Designing a minibinder for a Lentilactobacillus hilgardii glycosyltransferase

An arginine projects from a helix beside an open strand edge in the target, a family 2 glycosyltransferase from Lentilactobacillus hilgardii. The effects on binding described here, like the structures, come from computer prediction and not from experiment.

Target sequence, possibly one domain of the protein: MATHAPLVTISIPAYNLGSYLEKTLNSVFKQTYQNFEILLVDDASTDHTAEVIAKFAEQDDRIKPHFFKEHEGVSKARNYAIDNARGGI

Starting binder, 89 residues: MKELRKFLRNVLKAFLEMLEELAANPPDDEDSTTALFNMFQLPDGDLFLFARMYKSSSSSSSSSSIEAIRERLEESIEELKRAIEELEQ

Structure prediction before any mutation:
């Protein structure tokens, strides 16, 4: 029971902070802890946020991207991330 | 456990660095920036980290001052610093 490495789910709803998102993700991937997933939800950004998300998802299957077609707002992006954590609640 | 705490501490430090950079670079007058971090520990030991990275607020269209935006960022910074301190002991 206590011998399993806990899963760390990192849910990141993002809108127009692509440069900051890229820097943060690079830091996470430097770590030695392996049992994590990152849910990246792009809320129809107008900058390069979606391109950053796609790049990282291509490089690592622990990254689970989702792209809204229209800007839905932080509440809906948050709810999506919560609903899909650990393969859905 | 020691590996997990190190991972969490370093992830929180990466978010802290981002928040401090946002606070040092004032947001545009027409946009608001929010960055919010929440951490939830589940009963089975798994962890859920929620980190919102939004350059504009979509939930409130009231004319927020730059000072209100800065105040919210500073609150998030203080919350992250406390969480990091708890992980460092």

The binder's second strand pairs with the target backbone from Leu7 to Tyr15, passing that arginine, Arg78, while its first helix covers target Val8, Ile10 and Val28. Each mutant is made from the working design, the best so far, and compared with it. Mutated residues belong to the binder, and the residues they contact belong to the target.

The first mutant has glutamine in place of Asn10, which hydrogen-bonds to Gln31, and aspartate in place of Glu21, which forms a salt bridge with Lys23. It ranks about the same and is not kept. Both bonds disappear and Asp21 hydrogen-bonds to Tyr20, suggesting that neither original bond is essential.

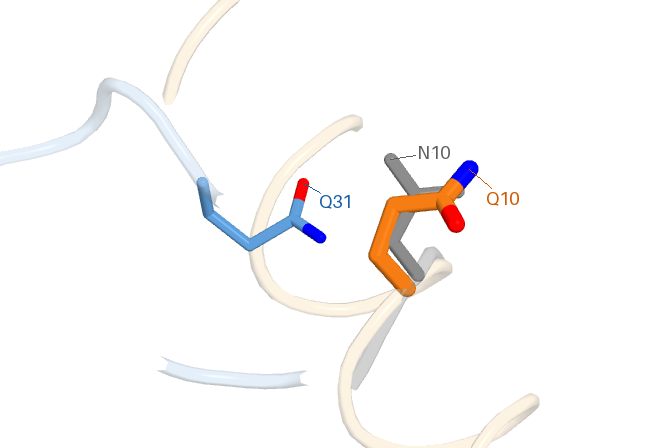
Glutamine in place of Asn10 beside target Gln31, with the old side chain gray, the new one orange and the target blue. Only one of the repeated predictions is pictured each time, with dashes for its possible hydrogen bonds; some don't hold up in repeat predictions, and the text doesn't count them.

Next come phenylalanine in place of Leu47, which rests on Val8, and glutamate in place of Phe50, which lies against Pro13 and Arg78. This mutant ranks higher and becomes the working design. Phe47 keeps the same contacts, while Glu50 forms a salt bridge with Arg78. Pairing opposite charges is a likely benefit, though the mutations are not tested separately.

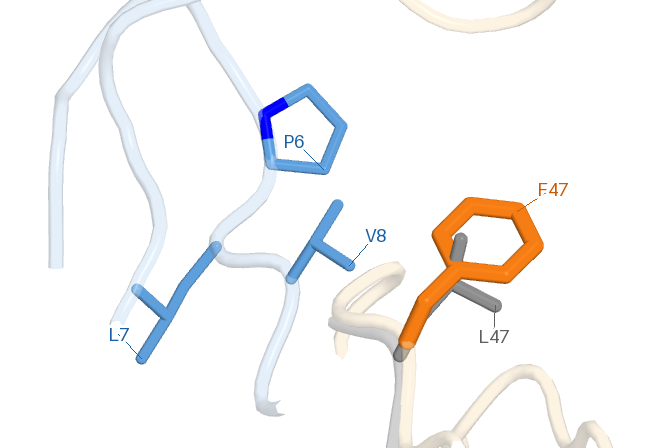
Phenylalanine in place of Leu47, with target Pro6, Leu7 and Val8.

Serine in place of Thr33, which grazes Leu17, accompanies isoleucine in place of Leu49, which covers Val8 and Ile10. The ranking hardly moves, and the working design stays. Ser33 has no lasting contact, and Ile49 keeps Ile10 and the strand pairing, so either aliphatic shape seems acceptable there.

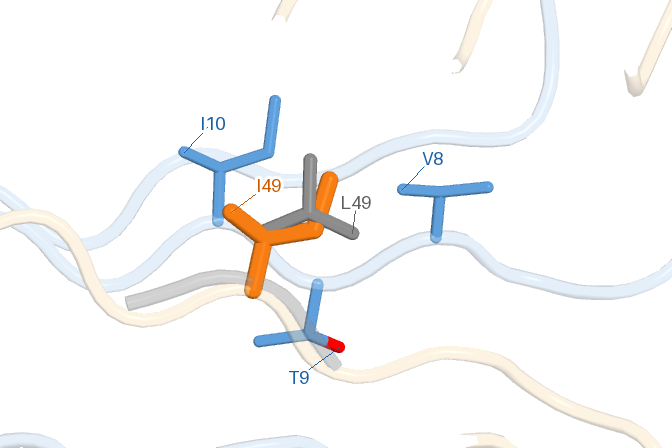
Isoleucine in place of Leu49, with target Val8, Thr9 and Ile10.

The fourth mutant puts alanine in place of Glu21, methionine in place of Phe47, and leucine in place of both Glu50 and Lys55. The old residues meet Lys23, Val8, Arg78 and the Tyr15 to Leu17 stretch, respectively. It ranks lower. Both salt bridges vanish, and binder residues 53 and 55 lose their backbone bonds to target Tyr15. Lost charge pairing and a loosened strand end could each contribute.

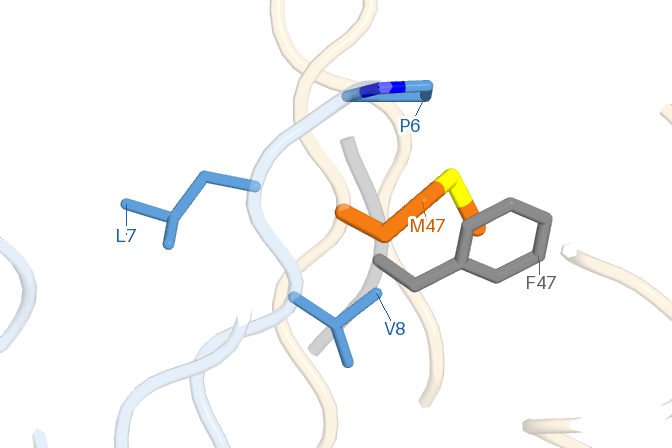
Methionine in place of Phe47, with target Pro6, Leu7 and Val8.

Glutamine in place of Leu8 and isoleucine in place of Thr33 alter residues near Val8 and Leu17. With them come methionine in place of Glu50, the partner of Arg78, and leucine in place of Tyr54, which nestles among Pro13, Tyr15 and Val74 and hydrogen-bonds to Asp43. The mutant ranks far worse. The prediction cannot place it reliably, so its contacts are unknown. Losing the tyrosine's ring and hydroxyl along with the glutamate's charge is a plausible cause.

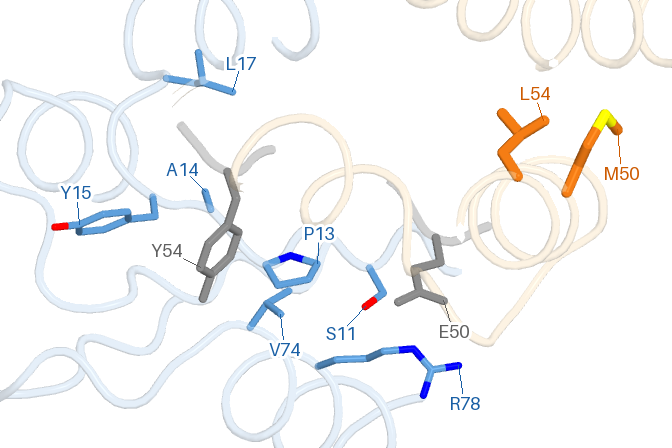
Leucine in place of Tyr54 and methionine in place of Glu50, laid onto the earlier design's pose near target Pro13, Tyr15, Val74 and Arg78.

The sixth mutant has methionine in place of Leu22, which touches Tyr20; serine in place of both Asp44, next to target Met1, and Asp46, bonded to Leu7 and Arg86; and alanine in place of Arg52, whose positive charge lies near Arg78. It ranks about level and is set aside. Ala52 now touches Arg78, while Ser46 loses both polar bonds. Relief of repulsion may offset the losses, or none of these changes may matter much.

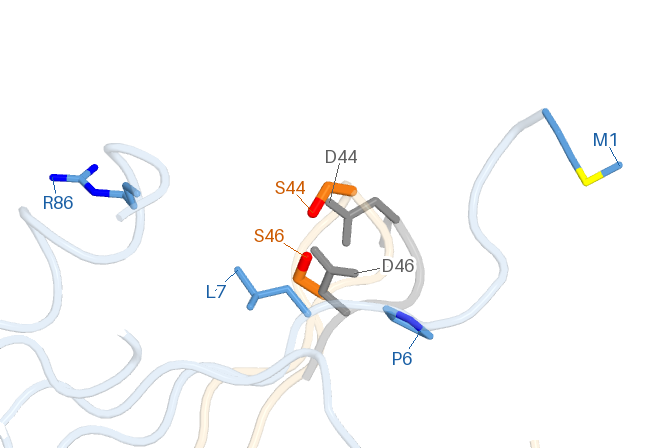
Serine in place of Asp46 and Asp44, with target Met1, Pro6, Leu7 and Arg86.

At the binder's amino terminus, serine goes in place of Met1, which has no stable partner, and alanine in place of Leu4, which touches Pro6 and Tyr33. The pair ranks better and is carried forward. Ala4 keeps both contacts, Ser1 reaches Pro6, and binder Glu3 meets Tyr33. Smaller side chains may let the helix end settle closer.

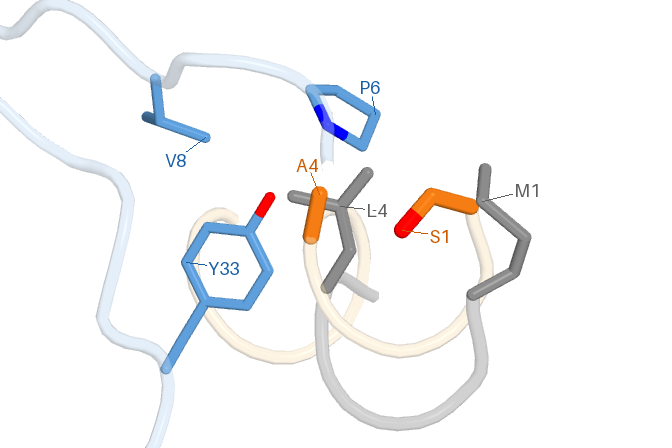
Alanine in place of Leu4 and serine in place of Met1, with target Pro6, Val8 and Tyr33.

The eighth mutant carries tryptophan in place of Phe15, on Thr24; tyrosine in place of Asp46, bonded to the Leu7 backbone; methionine in place of Phe48, on Thr9 and Ser11; and glutamine in place of Arg52, on Pro13 and Val74. It ranks far lower. The Leu7 bond goes, Met48 trades Ser11 for Ile82 and Ala85, and binder Val11 leaves Ile10. Tryptophan's bulk may lift the helix, but these modest shifts do not fully explain so large a drop.

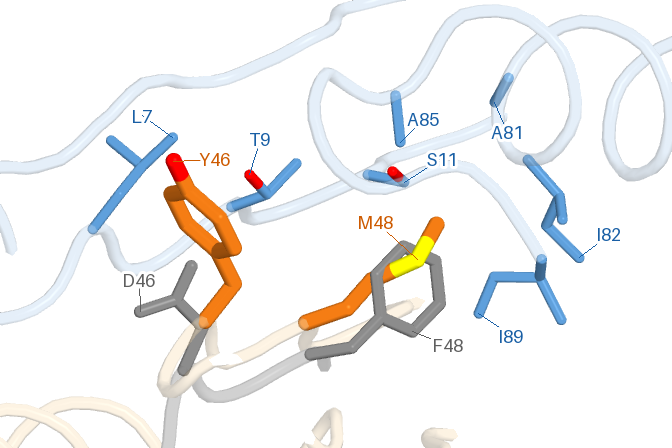
Methionine in place of Phe48 and tyrosine in place of Asp46, with target Leu7, Thr9, Ser11, Ile82 and Ala85.

Arginine next goes in place of both Phe40, which has no regular contact, and Lys55, which lies along Asn16 and Leu17. Phenylalanine in place of Ala51, backbone-paired with Ser11, and alanine in place of Arg52, near Arg78, complete the mutant. It ranks higher, and all four mutations are kept. Ala52 and binder Leu36 now touch Arg78, and binder Phe15 gains Ile10 and Ile12. Removing a like charge probably suits the site, yet the sixth mutant included Ala52 without benefit, so the other mutations may matter.

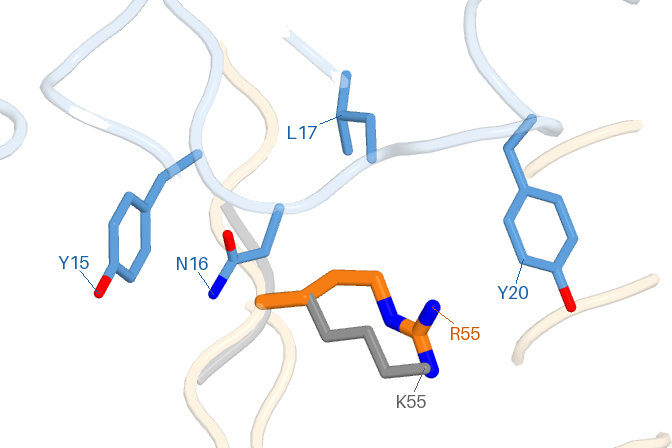
Arginine in place of Lys55, with target Tyr15, Asn16, Leu17 and Tyr20.

The tenth mutant has phenylalanine in place of Ala4, by Pro6 and Tyr33, and leucine in place of Phe7, which spans a patch including Val8, Ile10, Val28 and Phe36. It adds tryptophan in place of Glu21 and tyrosine in place of Glu50, the partners of Lys23 and Arg78. The combination ranks worse. Leu7 of the binder falls short of Ile10 and Val28, and both salt bridges are lost, which the new rings apparently cannot make up for.

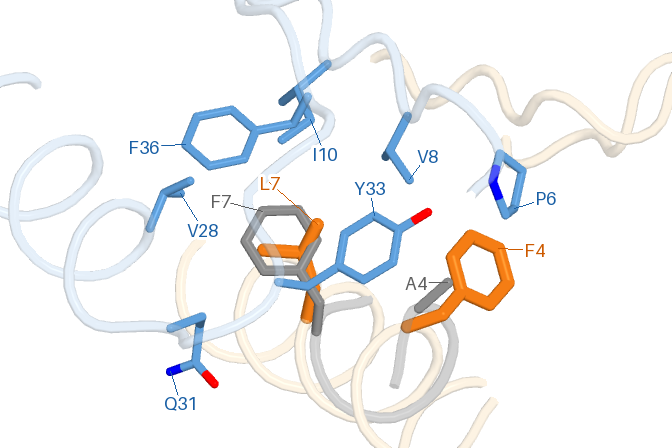
Leucine in place of Phe7 and phenylalanine in place of Ala4, with target Pro6, Val8, Ile10, Val28 and Tyr33.

In the binder's first strand, isoleucine goes in place of Leu36, which leans on Arg78, and asparagine in place of Leu42, which only brushes Arg86. Ranking better, this mutant becomes the working design. Ile36 stays on Arg78, Asn42 hydrogen-bonds to the Gly87 backbone, and binder Arg55 gains a bond to the Asn16 backbone. Exchanging a little-used hydrophobic group for a hydrogen bond may explain the gain.

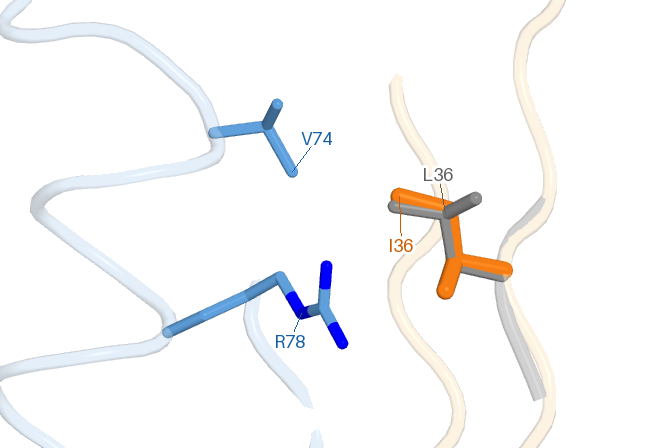
Isoleucine in place of Leu36, with target Val74 and Arg78.

Methionine in place of Phe47, which covers Pro6 and Val8, is then paired with leucine in place of Phe48, which meets Thr9, Ser11 and Ile89. The result ranks lower. Backbone pairing at position 47 survives, but the new side chains keep only Val8 and Thr9, respectively. The rings seem to cover this surface more fully.

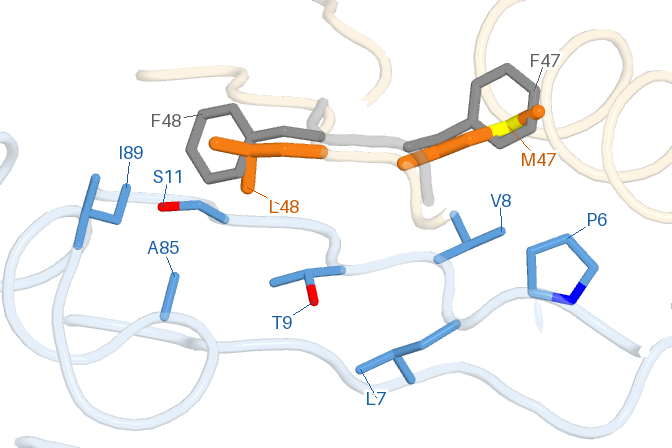
Methionine in place of Phe47 and leucine in place of Phe48, with target Pro6, Val8, Thr9, Ser11 and Ile89.

The thirteenth mutant has leucine in place of Pro26, a loop residue without a settled target contact, and serine in place of Asp46, which hydrogen-bonds to the Leu7 backbone. It ranks higher and is adopted. Leu26 finds no partner either, and Ser46 touches Leu7 without the bond, so the contacts do not explain the improvement.

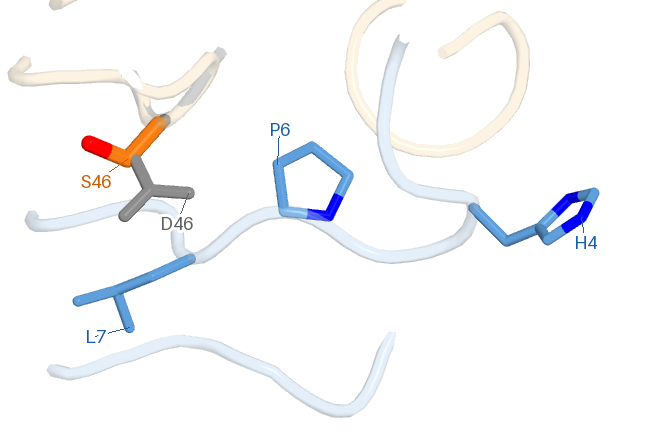
Serine in place of Asp46, with target His4, Pro6 and Leu7.

Tyrosine in place of Phe7, in the patch around Ile10, comes with glycine in place of Met18, which lies on Tyr20 and Thr24. Lysine also goes in place of both Arg40, skimming Gly88, and Arg55, along Tyr15 to Leu17. This mutant ranks far worse. Tyr7 keeps the same neighbors, Gly18 scarcely reaches Tyr20, and binder Asn42 loses its bond to Gly87. Glycine removes packing and may weaken the helix, while the added hydroxyl may be costly to bury.

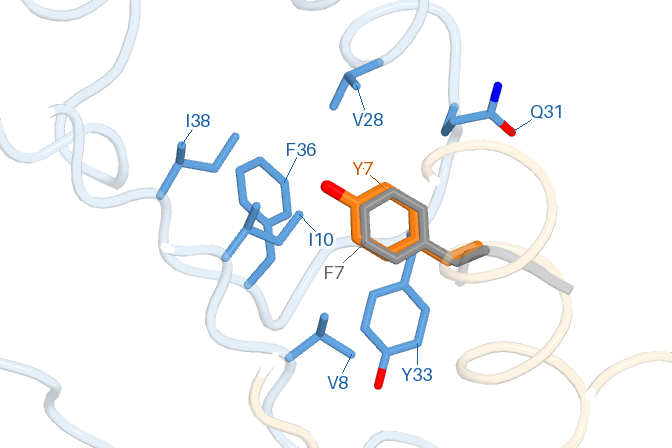
Tyrosine in place of Phe7, with target Val8, Ile10, Val28, Tyr33 and Phe36.

Next, leucine in place of Ala4, beside Pro6 and Tyr33, joins asparagine in place of Glu50, beside Ser11 and Arg78. The mutant ranks worse. Asn50 hydrogen-bonds to Ser11 but cannot form the salt bridge, and binder Glu3 leaves Tyr33. A neutral group may be a poor substitute for the charge, although Leu4 could share the blame.

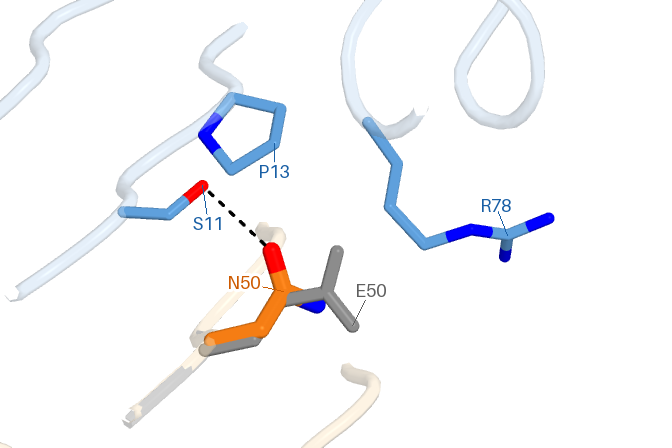
Asparagine in place of Glu50, with target Ser11, Pro13 and Arg78.

The sixteenth mutant combines glutamate in place of Lys6, which has no consistent contact; serine in place of Ile36, on Arg78; isoleucine in place of Leu49, on Ile10; and lysine in place of Arg55, whose backbone bonds to Tyr15 and Asn16. It ranks lower. Ser36 exchanges packing for a hydrogen bond to Arg78, and Lys55 lacks the Asn16 bond. Since Ile49 is tolerated in the third mutant, these changes or the charge reversal at position 6 are likelier causes.

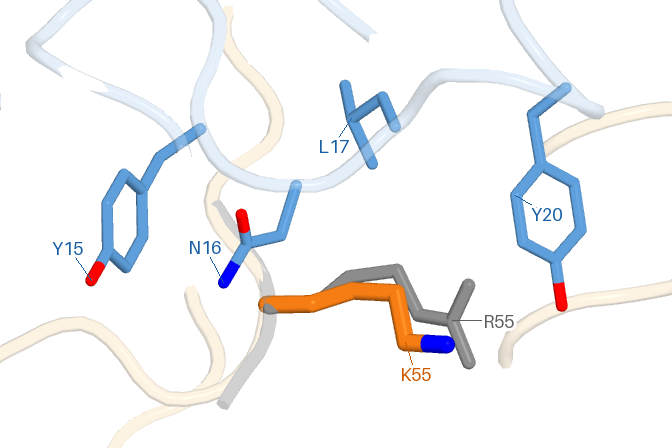
Lysine in place of Arg55, with target Tyr15, Asn16, Leu17 and Tyr20.

Aspartate in place of Glu50, on Ser11 and Arg78, and alanine in place of Met53, on Leu17, shorten two strand side chains. Together they rank worse. Ala53 retains its contacts, while Asp50 keeps the salt bridge but no longer lies snugly against Ser11 or Arg78. Length may therefore matter at position 50 as well as charge, though a cost from Ala53 cannot be excluded.

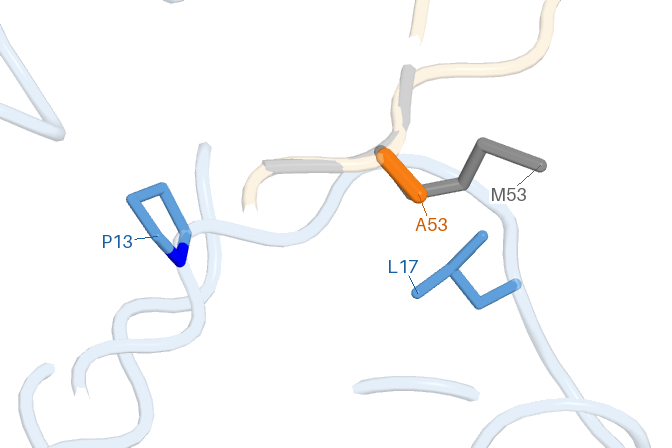
Alanine in place of Met53, with target Pro13 and Leu17.

Leucine in place of Ala4, by Pro6 and Tyr33, and phenylalanine in place of Glu50, paired with Arg78, restore two starting residues. The mutant ranks lower. Phe50 touches Pro13 and Arg78 without a salt bridge, binder Ile36 leaves Arg78, and binder Glu3 leaves Tyr33. This probably undoes some of the earlier gains.

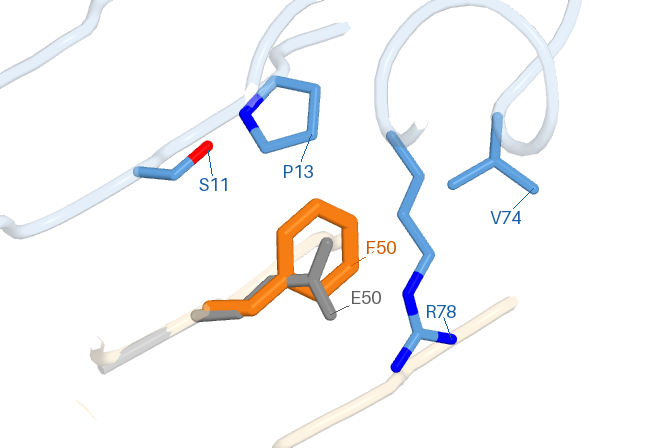
Phenylalanine in place of Glu50, with target Ser11, Pro13, Val74 and Arg78.

The thirteenth mutant is thus the best overall. It ranks far better than the start, and its interface is predicted with confidence.

Final sequence: SKEARKFLRNVLKAFLEMLEELAANLPDDEDSTTAIFNMRQNPDGSFFLEFAMYRSSSSSSSSSSIEAIRERLEESIEELKRAIEELEQ

It carries forward Ser1, Ala4, Leu26, Ile36, Arg40, Asn42, Ser46, Phe47, Glu50, Phe51, Ala52 and Arg55.

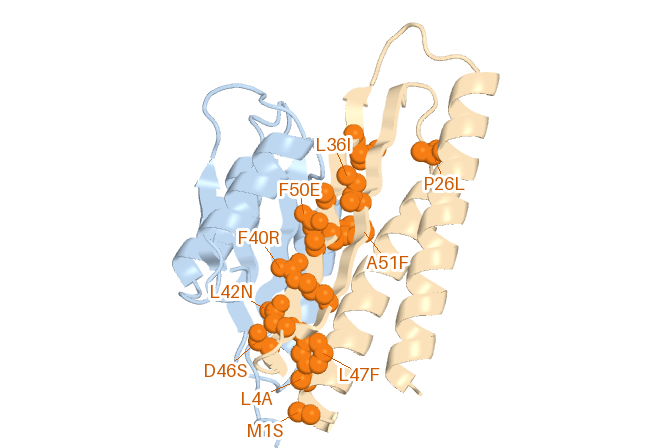
The final complex, with the target pale blue, the binder pale orange and the side chains that differ from the start as orange spheres.

Against this target, the predictions favor a binder strand paired with the backbone all the way from Leu7 to Tyr15. On that strand they favor phenylalanines at 47 and 48, and a tyrosine at 54 that fits among target Pro13, Tyr15 and Val74 and bonds to Asp43. Around target Arg78, the preferred set is glutamate at 50, a branched hydrophobic residue at 36 and, less certainly, alanine at 52. Asparagine at 42 and arginine at 55 accompany hydrogen bonds at the edges of the site.

On the binder helix, the predictions favor small residues at 1 and 4, phenylalanines at 7 and 15, and methionine at 18 against target Tyr20 and Thr24. Because the mutations come in groups, each preference remains an inference. The lower-ranking mutants argue against neutralizing or shortening binder Glu50, removing the rings at 7, 47, 48 or 54, enlarging those at 7 or 15, and putting glycine in the contacting face of the helix.